Mutations in a nanobody modelled against a HotDog domain protein

The surface covered by the binder consisted of a helical face, the loop that followed it and a neighbouring strand. It belonged to an acyl-CoA thioesterase-like N-terminal HotDog domain-containing protein from Pseudorhodoferax sp. Leaf274, and the binder was a nanobody (VHH) of 122 residues. Every structure and every statement about binding here came from computation rather than experiment.

Target sequence (possibly one domain of the protein): MVAGFAESAATLHLIEAIGGAKFPKCIDFSIDYLRSGRPEDTYASCEIVRLGARVALVQVRCWQGKGPDQPITVARGNFLLTEANP

Starting nanobody: QVQLQESGGGSVQAGGSLTLSCAASGYTSGIASMGWFRQAPGKENEGVAAIFIRSGKTTYADSVKGRFTISRDNAKDTVYLRMNSLKPEDTAIYYCASLHWRRRSRVFDAYWGQGTQVTVSS

This is the structural model for those sequences.
């Protein structure tokens, strides 16, 4: 669940940033669980770490009530950008 | 923060239609884009459609182009996914997600709902 959400957040961020005609495809995704989540809403903060012509690297922090500076999960993934379309 | 509530899921036969809704509430003024994602049992999460709030531009997965339409009601902070010509392979839990920009930051915050089930029988 959290891993799927983190990937979705990264995908949506990339589409917003580049305005692509297609959804970026996840090449790989690494996730580290820093602490146990509580039974409460979970959110994500995403940052594009590197934006190349064909591949982007995105970092995601999943967090709960204590904000993105105290994440419960951190993830990073490489995404294939199908077409560069500004 | 932002709360997202999906609705409109259900069961239909192949060839049928459904419209999903995602209502956003809370601090909605910073929403940059909204999208729909889906996950079928045993399969990876898949992006379906996205809409950019400022431009109104839309993006679709190849598997749904021509069949699904994402739209937004500006007055209600609600996005819709109209799904036509449904196929059994469209069966999944559909999740709404929103991307919220931060002023003067390269970091975006993302929110998602609880999901709504769509089942398409042959």
């Amino acid at each position: 669940m959290v891993a799927g959400f983190a990937e979705s957040a990264a995908t949506l961020h990339l589409i917003e940033a580049i305005g692509g005609a297609k959804f970026p495809k996840c090449i790989d995704f690494s996730i580290d669980y820093l602490r146990s989540g509580r039974p409460e809403d979970t959110y994500a903060s995403c940052e594009i770490v590197r934006l190349g012509a064909r591949v982007a690297l995105v970092q995601v922090r999943c967090w709960q009530g204590k904000g993105p500076d105290q994440p419960i999960t951190v993830a990073r993934g490489n995404f294939l950008l199908t077409e560069a379309n500004p | 923060q932002v709360q997202l509530q999906e609705s409109g899921g259900g069961s239909v036969q192949a060839g049928g239609s459904l419209t999903l809704s995602c209502a956003a509430s809370g601090y909605t003024s910073g929403i940059a884009s909204m999208g729909w994602f889906r996950q079928a049992p045993g399969k990876e999460n898949e992006g379906v459609a996205a809409i950019f709030i400022r431009s109104g531009k839309t993006t679709y997965a190849d598997s749904v182009k021509g069949r699904f339409t994402i739209s937004r009601d500006n007055a209600k902070d609600t996005v819709y996914l109209r799904m036509n010509s449904l196929k059994p392979e469209d069966t999944a839990i559909y999740y709404c997600a929103s991307l919220h920009w931060r002023r003067r930051s390269r970091v975006f915050d993302a929110y998602w709902g609880q999901g709504t089930q769509v089942t398409v029988s042959s």

Residues were numbered sequentially along each chain, not by an antibody scheme. In the starting model, CDR2 covered target Ile15 and Glu16 and the loop from Gly19 to Phe23. CDR3 spanned the target's helix, around Leu12 and His13, and its strand, around Tyr43 to Cys46, while framework residues met target Phe5, Ser8 and Thr11. Each design added one mutation to the template, meaning the best design so far, and a mutation was carried forward only if it improved predicted binding.

1. Binder phenylalanine 52, in CDR2, was mutated to tyrosine. Its ring had rested on target Ile15, Glu16 and Gly19. The change decreased the binder's predicted affinity for the target. The variant could not be placed reliably, so its contacts were unknown, but the added hydroxyl may have been hard to accommodate against the end of the helix.

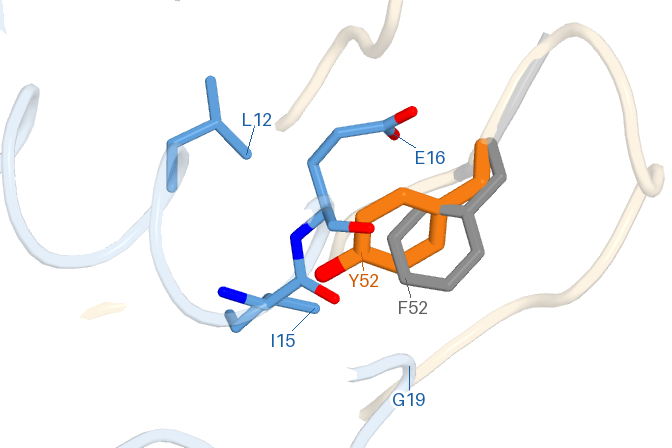
Binder phenylalanine 52 (gray) to tyrosine (orange), laid onto the template's pose, with target Leu12, Ile15, Glu16 and Gly19 in blue. These views use one predicted model apiece and draw its polar contacts as dashes; the text goes by what most predictions agree on, which may be fewer bonds.

2. The same binder residue, phenylalanine 52, was mutated to tryptophan, again replacing the ring on target Ile15, Glu16 and Gly19. The nanobody ended up binding worse in the model, and no dependable arrangement of the complex emerged. Taken with the tyrosine result, this suggested a site with little room for anything larger than a phenyl ring.

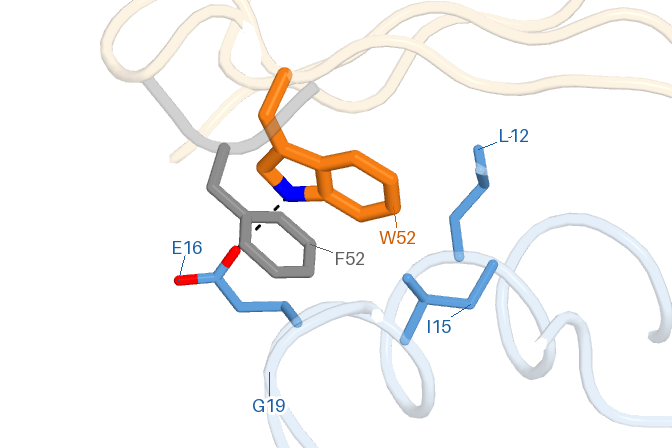
Binder phenylalanine 52 to tryptophan, with target Leu12, Ile15, Glu16 and Gly19.

3. Binder alanine 50, a CDR2 residue that only grazed target Leu12 and Phe23, was mutated to tryptophan. On this prediction, the mutation would make binding weaker. The binding mode was uncertain. Although the neighbouring target residues were hydrophobic, an indole probably exceeded the space between the two proteins.

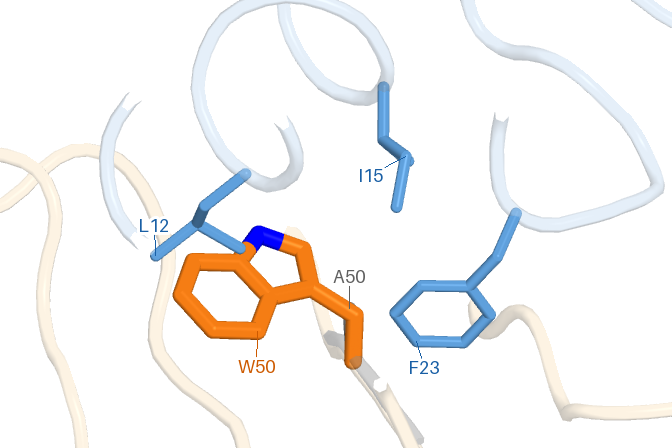
Binder alanine 50 to tryptophan, laid onto the template's pose, with target Leu12, Ile15 and Phe23.

4. In CDR1, binder serine 33 was mutated to arginine. The serine had made slight contact with target Leu12 and Glu16. The change lowered the computed affinity. The model gave no trustworthy placement, and thus no evidence of a salt bridge to Glu16. Arginine may have been too long for a position so near the helix.

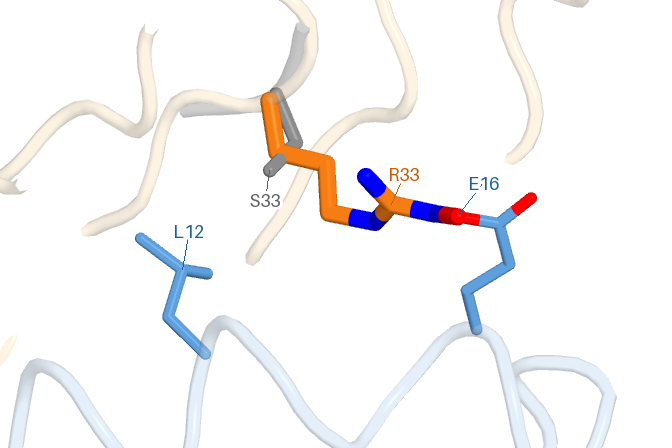
Binder serine 33 to arginine, with target Leu12 and Glu16.

5. Binder lysine 57, in CDR2, was mutated to glutamate. The lysine had formed a hydrogen bond to the backbone of target Gly19. With glutamate, the nanobody was predicted to bind worse, and its position on the target was unresolved. A carboxylate cannot donate a hydrogen bond to a backbone carbonyl, so loss of this link to the loop was a plausible cause.

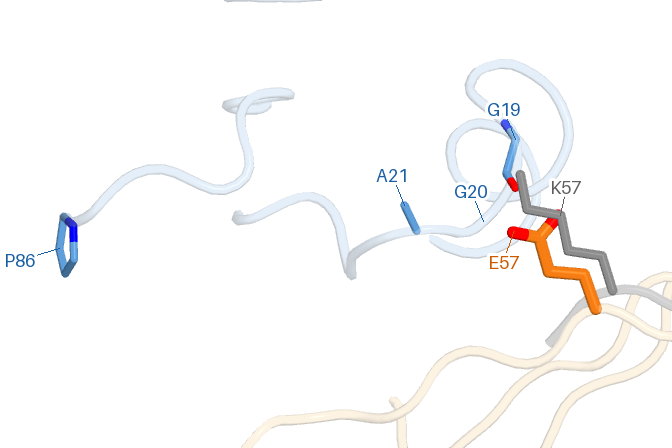
Binder lysine 57 to glutamate, with target Gly19, Gly20, Ala21 and Pro86.

6. In CDR3, binder alanine 110 was mutated to histidine. The alanine had sat against target Ala9 and shared a backbone hydrogen bond with target Ala44. The prediction pointed to weaker binding, without a reliable structure. A ring inserted where helix and strand met could have pushed the paired backbones apart.

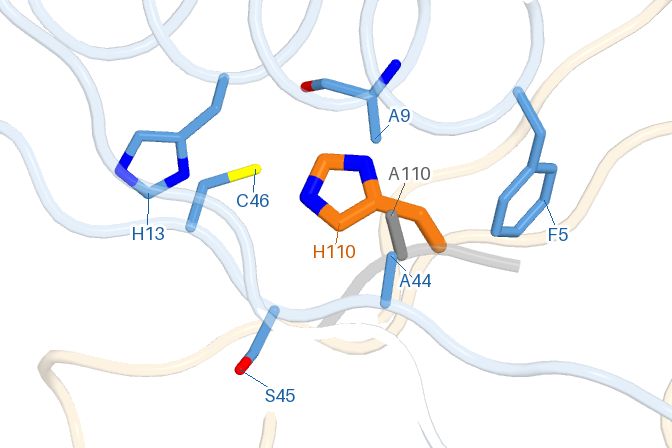
Binder alanine 110 to histidine, with target residues including Phe5, Ala9, His13 and Ala44.

7. Binder glycine 35, in CDR1, was mutated to valine. The glycine had been in marginal contact with target Leu12. This change greatly decreased the predicted affinity, and the complex could not be modelled with confidence. A branched side chain where there had been none might have crowded Leu12 or disturbed the nanobody's own packing.

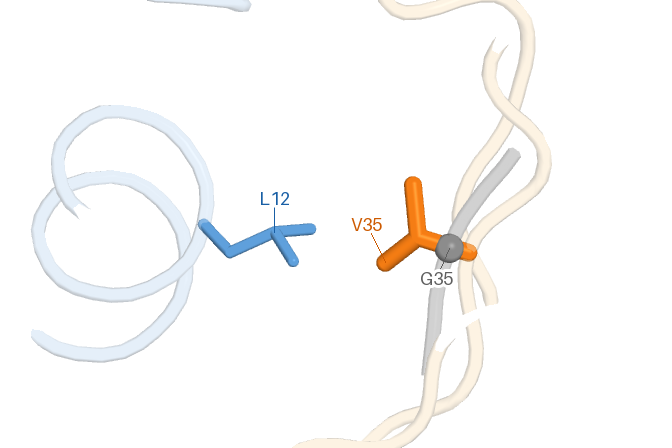
Binder glycine 35 to valine, with target Leu12.

8. Binder leucine 99, in CDR3, was mutated to phenylalanine. The leucine had lain across Leu12, His13 and Glu16 of the target helix. The binder ended up with poorer modelled binding. No new contacts could be assigned, although a rigid, flat ring may have followed the helical surface less well than leucine did.

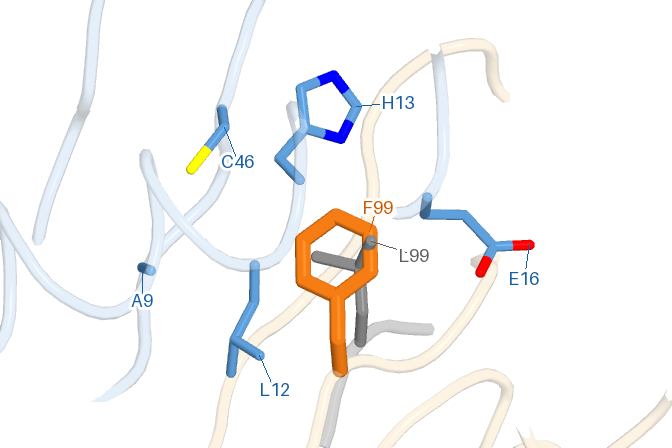
Binder leucine 99 to phenylalanine, with target residues including Leu12, His13 and Glu16.

9. Binder arginine 102, in CDR3, was mutated to histidine. The arginine had made a hydrogen bond to Ser45 on the target strand. According to the calculation, histidine would weaken binding. The geometry of the complex remained in doubt, but the shorter side chain might have been unable to reach Ser45.

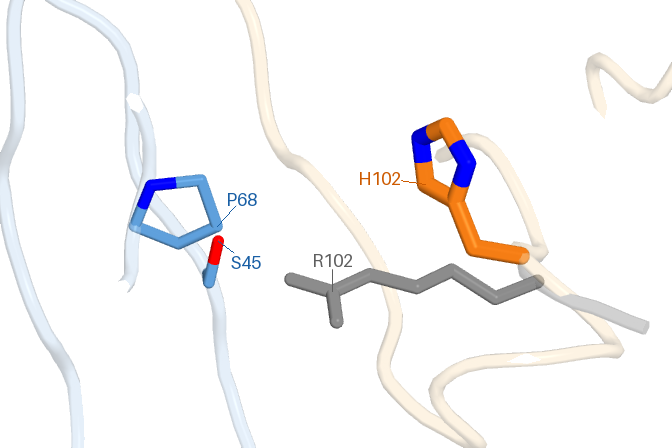
Binder arginine 102 to histidine, laid onto the template's pose, with target Ser45 and Pro68.

10. Binder leucine 99, which covered target Leu12, His13 and Glu16, was next mutated to tyrosine. The substitution reduced the expected affinity and left no well-defined complex. Since phenylalanine had also fared worse, the size and shape of the aromatic ring seemed a likelier cause than the hydroxyl.

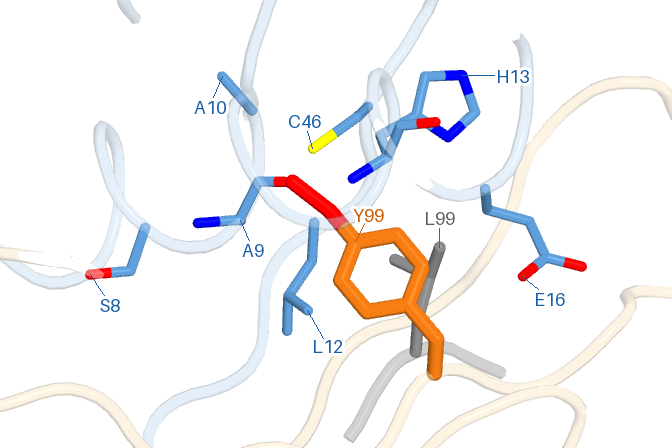
Binder leucine 99 to tyrosine, with target residues including Ala9, Leu12, His13 and Glu16.

11. Binder arginine 102, the hydrogen-bond partner of target Ser45, was mutated to aspartate. This design bound worse in the prediction and could not be positioned reliably. Like histidine, aspartate lacked the reach and sustained positive charge of arginine, either of which may have mattered beside a stretch of the target that included Glu47.

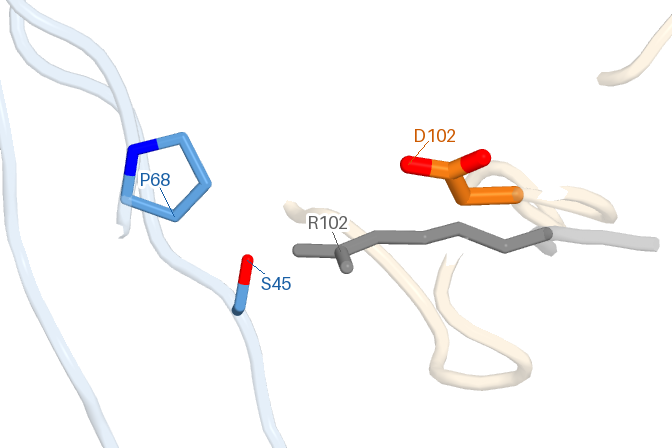
Binder arginine 102 to aspartate, with target Ser45 and Pro68.

12. Binder aspartate 109, in CDR3, was mutated to isoleucine. The aspartate had also formed a hydrogen bond to target Ser45. On this prediction, the mutation would make binding stronger, and the design became the template. Ile109 gave up the hydrogen bond and lay against target Tyr43 and Trp63. Covering these aromatic residues with a nonpolar side chain probably outweighed the lost bond and avoided the cost of desolvating a carboxylate. Contacts also shifted elsewhere and may have contributed. Binder Ala50, Phe52 and Phe108 gained packing with target Ile15, Gly20 and Glu16, respectively, while binder Ala32 and Phe37 lost theirs with target Glu16 and Phe23. A close approach of like charges, binder Glu44 and target Glu7, also disappeared.

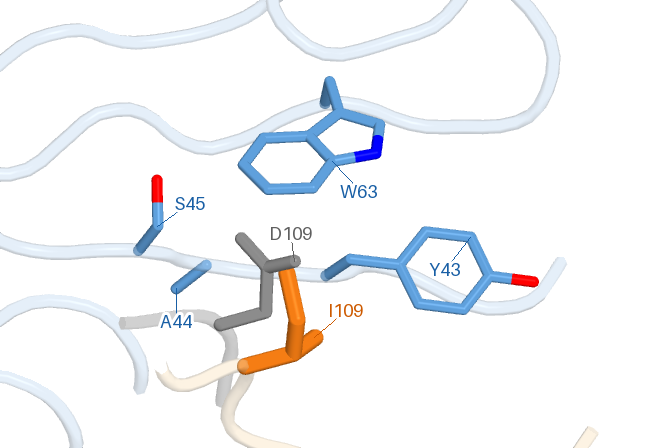
Binder aspartate 109 to isoleucine, with target Tyr43, Ala44, Ser45 and Trp63.

13. In the template carrying Ile109, binder tyrosine 111 was mutated to tryptophan. This CDR3 tyrosine had leaned on target Tyr43. The change sharply decreased the computed affinity, and no credible placement was obtained. The larger ring system may not have fitted beside Tyr43.

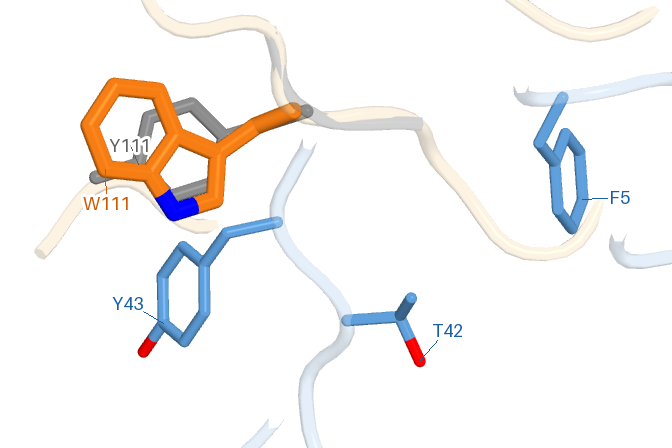
Binder tyrosine 111 to tryptophan, with target Phe5, Thr42 and Tyr43.

14. Binder tyrosine 111 was then mutated to aspartate, again replacing the ring next to target Tyr43. The nanobody ended up binding worse than the template in the model. Asp111 only brushed target Phe5, Thr42 and Tyr43, and a new hydrogen bond between binder Ser33 and target Glu16 did not compensate. The two substitutions suggested that this position needed enough bulk to cover Tyr43, but less than that of tryptophan.

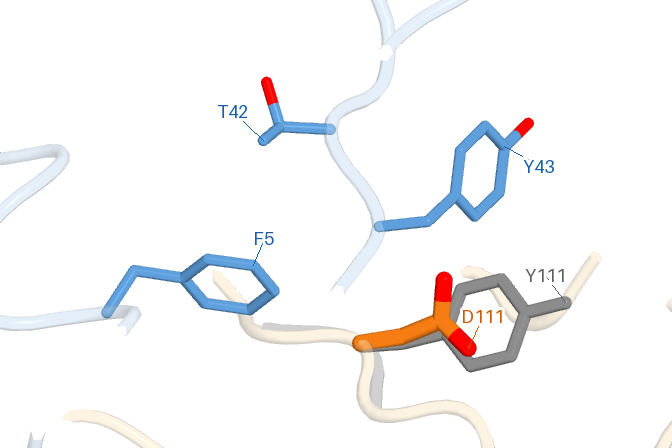
Binder tyrosine 111 to aspartate, with target Phe5, Thr42 and Tyr43.

15. Binder serine 98, a CDR3 residue in faint contact with target Leu12, was mutated to phenylalanine. Binding was predicted to be much weaker, and the variant's contacts could not be established. As at binder positions 35 and 50, a light contact with Leu12 apparently did not mean that there was space for a much larger side chain.

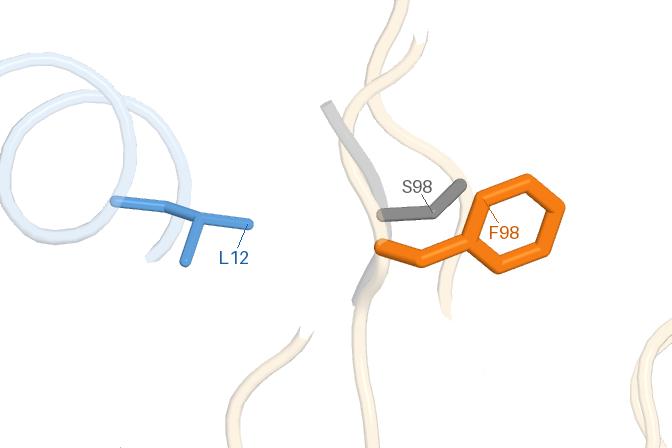
Binder serine 98 to phenylalanine, with target Leu12.

16. Binder phenylalanine 108, in CDR3, was mutated to glycine. Its ring had covered target His13 and Glu16. The change lowered the modelled affinity. Gly108 made a backbone hydrogen bond with target Cys46, and binder Ser33 and Asn45 gained hydrogen bonds to target Glu16 and the Gly4 backbone, respectively. However, binder Thr59 lost its packing against target Ile15, and binder Glu44 again approached the like charge of target Glu7. Loss of the ring's packing, perhaps together with a more flexible loop, probably outweighed the added bonds.

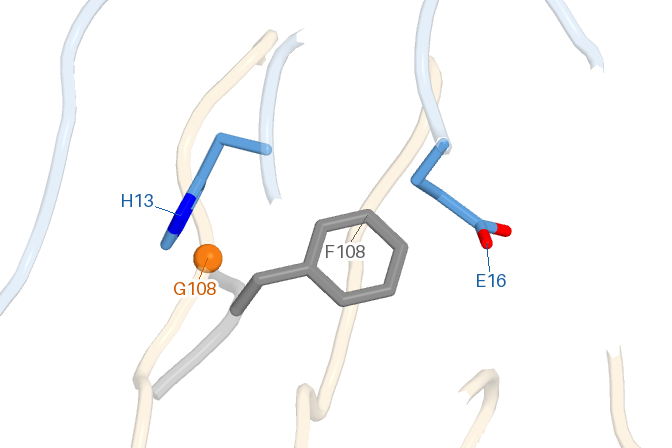
Binder phenylalanine 108 to glycine, with target His13 and Glu16.

17. Binder serine 33, still only lightly touching target Leu12 and Glu16, was mutated to threonine. The nanobody ended up with better predicted binding, and Thr33 joined Ile109 in the template. The threonine packed against target Glu16. A single added methyl group probably closed a small gap while preserving the hydroxyl, at a site where arginine had seemed too large.

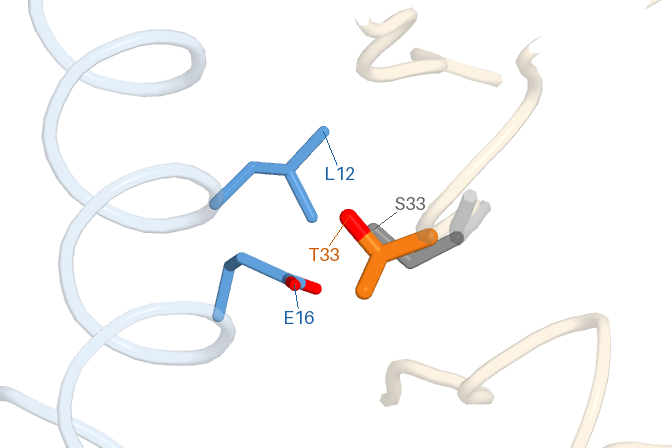
Binder serine 33 to threonine, with target Leu12 and Glu16.

18. Binder alanine 97, at the base of CDR3, was mutated to leucine. The alanine had scarcely reached target Leu12. On this prediction, leucine would strengthen binding, and the mutation was kept. Leu97 settled against target Phe5, Ser8 and Ala9, and binder Ala110 gained packing with target Ala44. The longer aliphatic side chain probably filled a largely nonpolar space over the early turns of the helix.

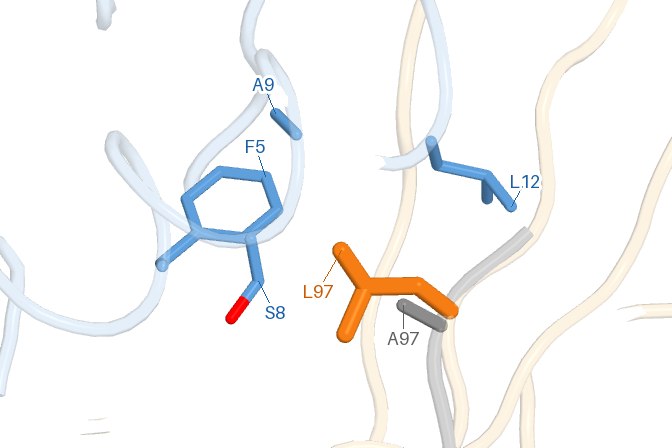
Binder alanine 97 to leucine, with target Phe5, Ser8, Ala9 and Leu12.

Design 18 was the best overall, combining serine 33 to threonine, alanine 97 to leucine and aspartate 109 to isoleucine. Its predicted binding was far better than that of the starting nanobody, and its interface was modelled with confidence.

Final nanobody: QVQLQESGGGSVQAGGSLTLSCAASGYTSGIATMGWFRQAPGKENEGVAAIFIRSGKTTYADSVKGRFTISRDNAKDTVYLRMNSLKPEDTAIYYCLSLHWRRRSRVFIAYWGQGTQVTVSS

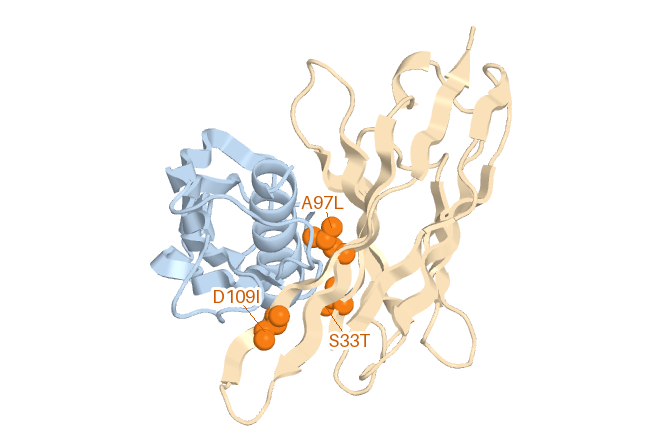
The final complex, with the target in pale blue, the binder in pale orange and the side chains that differed from the start as orange spheres.

Overall, the predictions favored closely fitted, mostly nonpolar side chains along the target helix. Binder Leu97 covered target Phe5, Ser8 and Ala9, while binder Leu99 and Phe108 shared target His13 and Glu16. Binder Thr33 combined packing on target Leu12 with a hydrogen bond to Glu16 in the final model. Toward the loop, the preferred binder residues were a plain phenyl ring at position 52 and a hydrogen-bond donor, Lys57, for the backbone of target Gly19.

Along the strand, the predictions favored a hydrophobic Ile109 against target Trp63, a small Ala110 paired through its backbone with target Ala44, and Tyr111 against target Tyr43. Binder Arg102 was preferred to histidine or aspartate, although it was not among the final contacts. Framework residues Phe37, Asn45 and Trp112 also formed part of the interface but were never varied. The models disfavored reversing the charge at binder position 57, removing the rings at 108 or 111, enlarging those at 52 or 111, placing arginine at 33, and introducing the bulkier residues tried at 35, 50, 98, 99 and 110.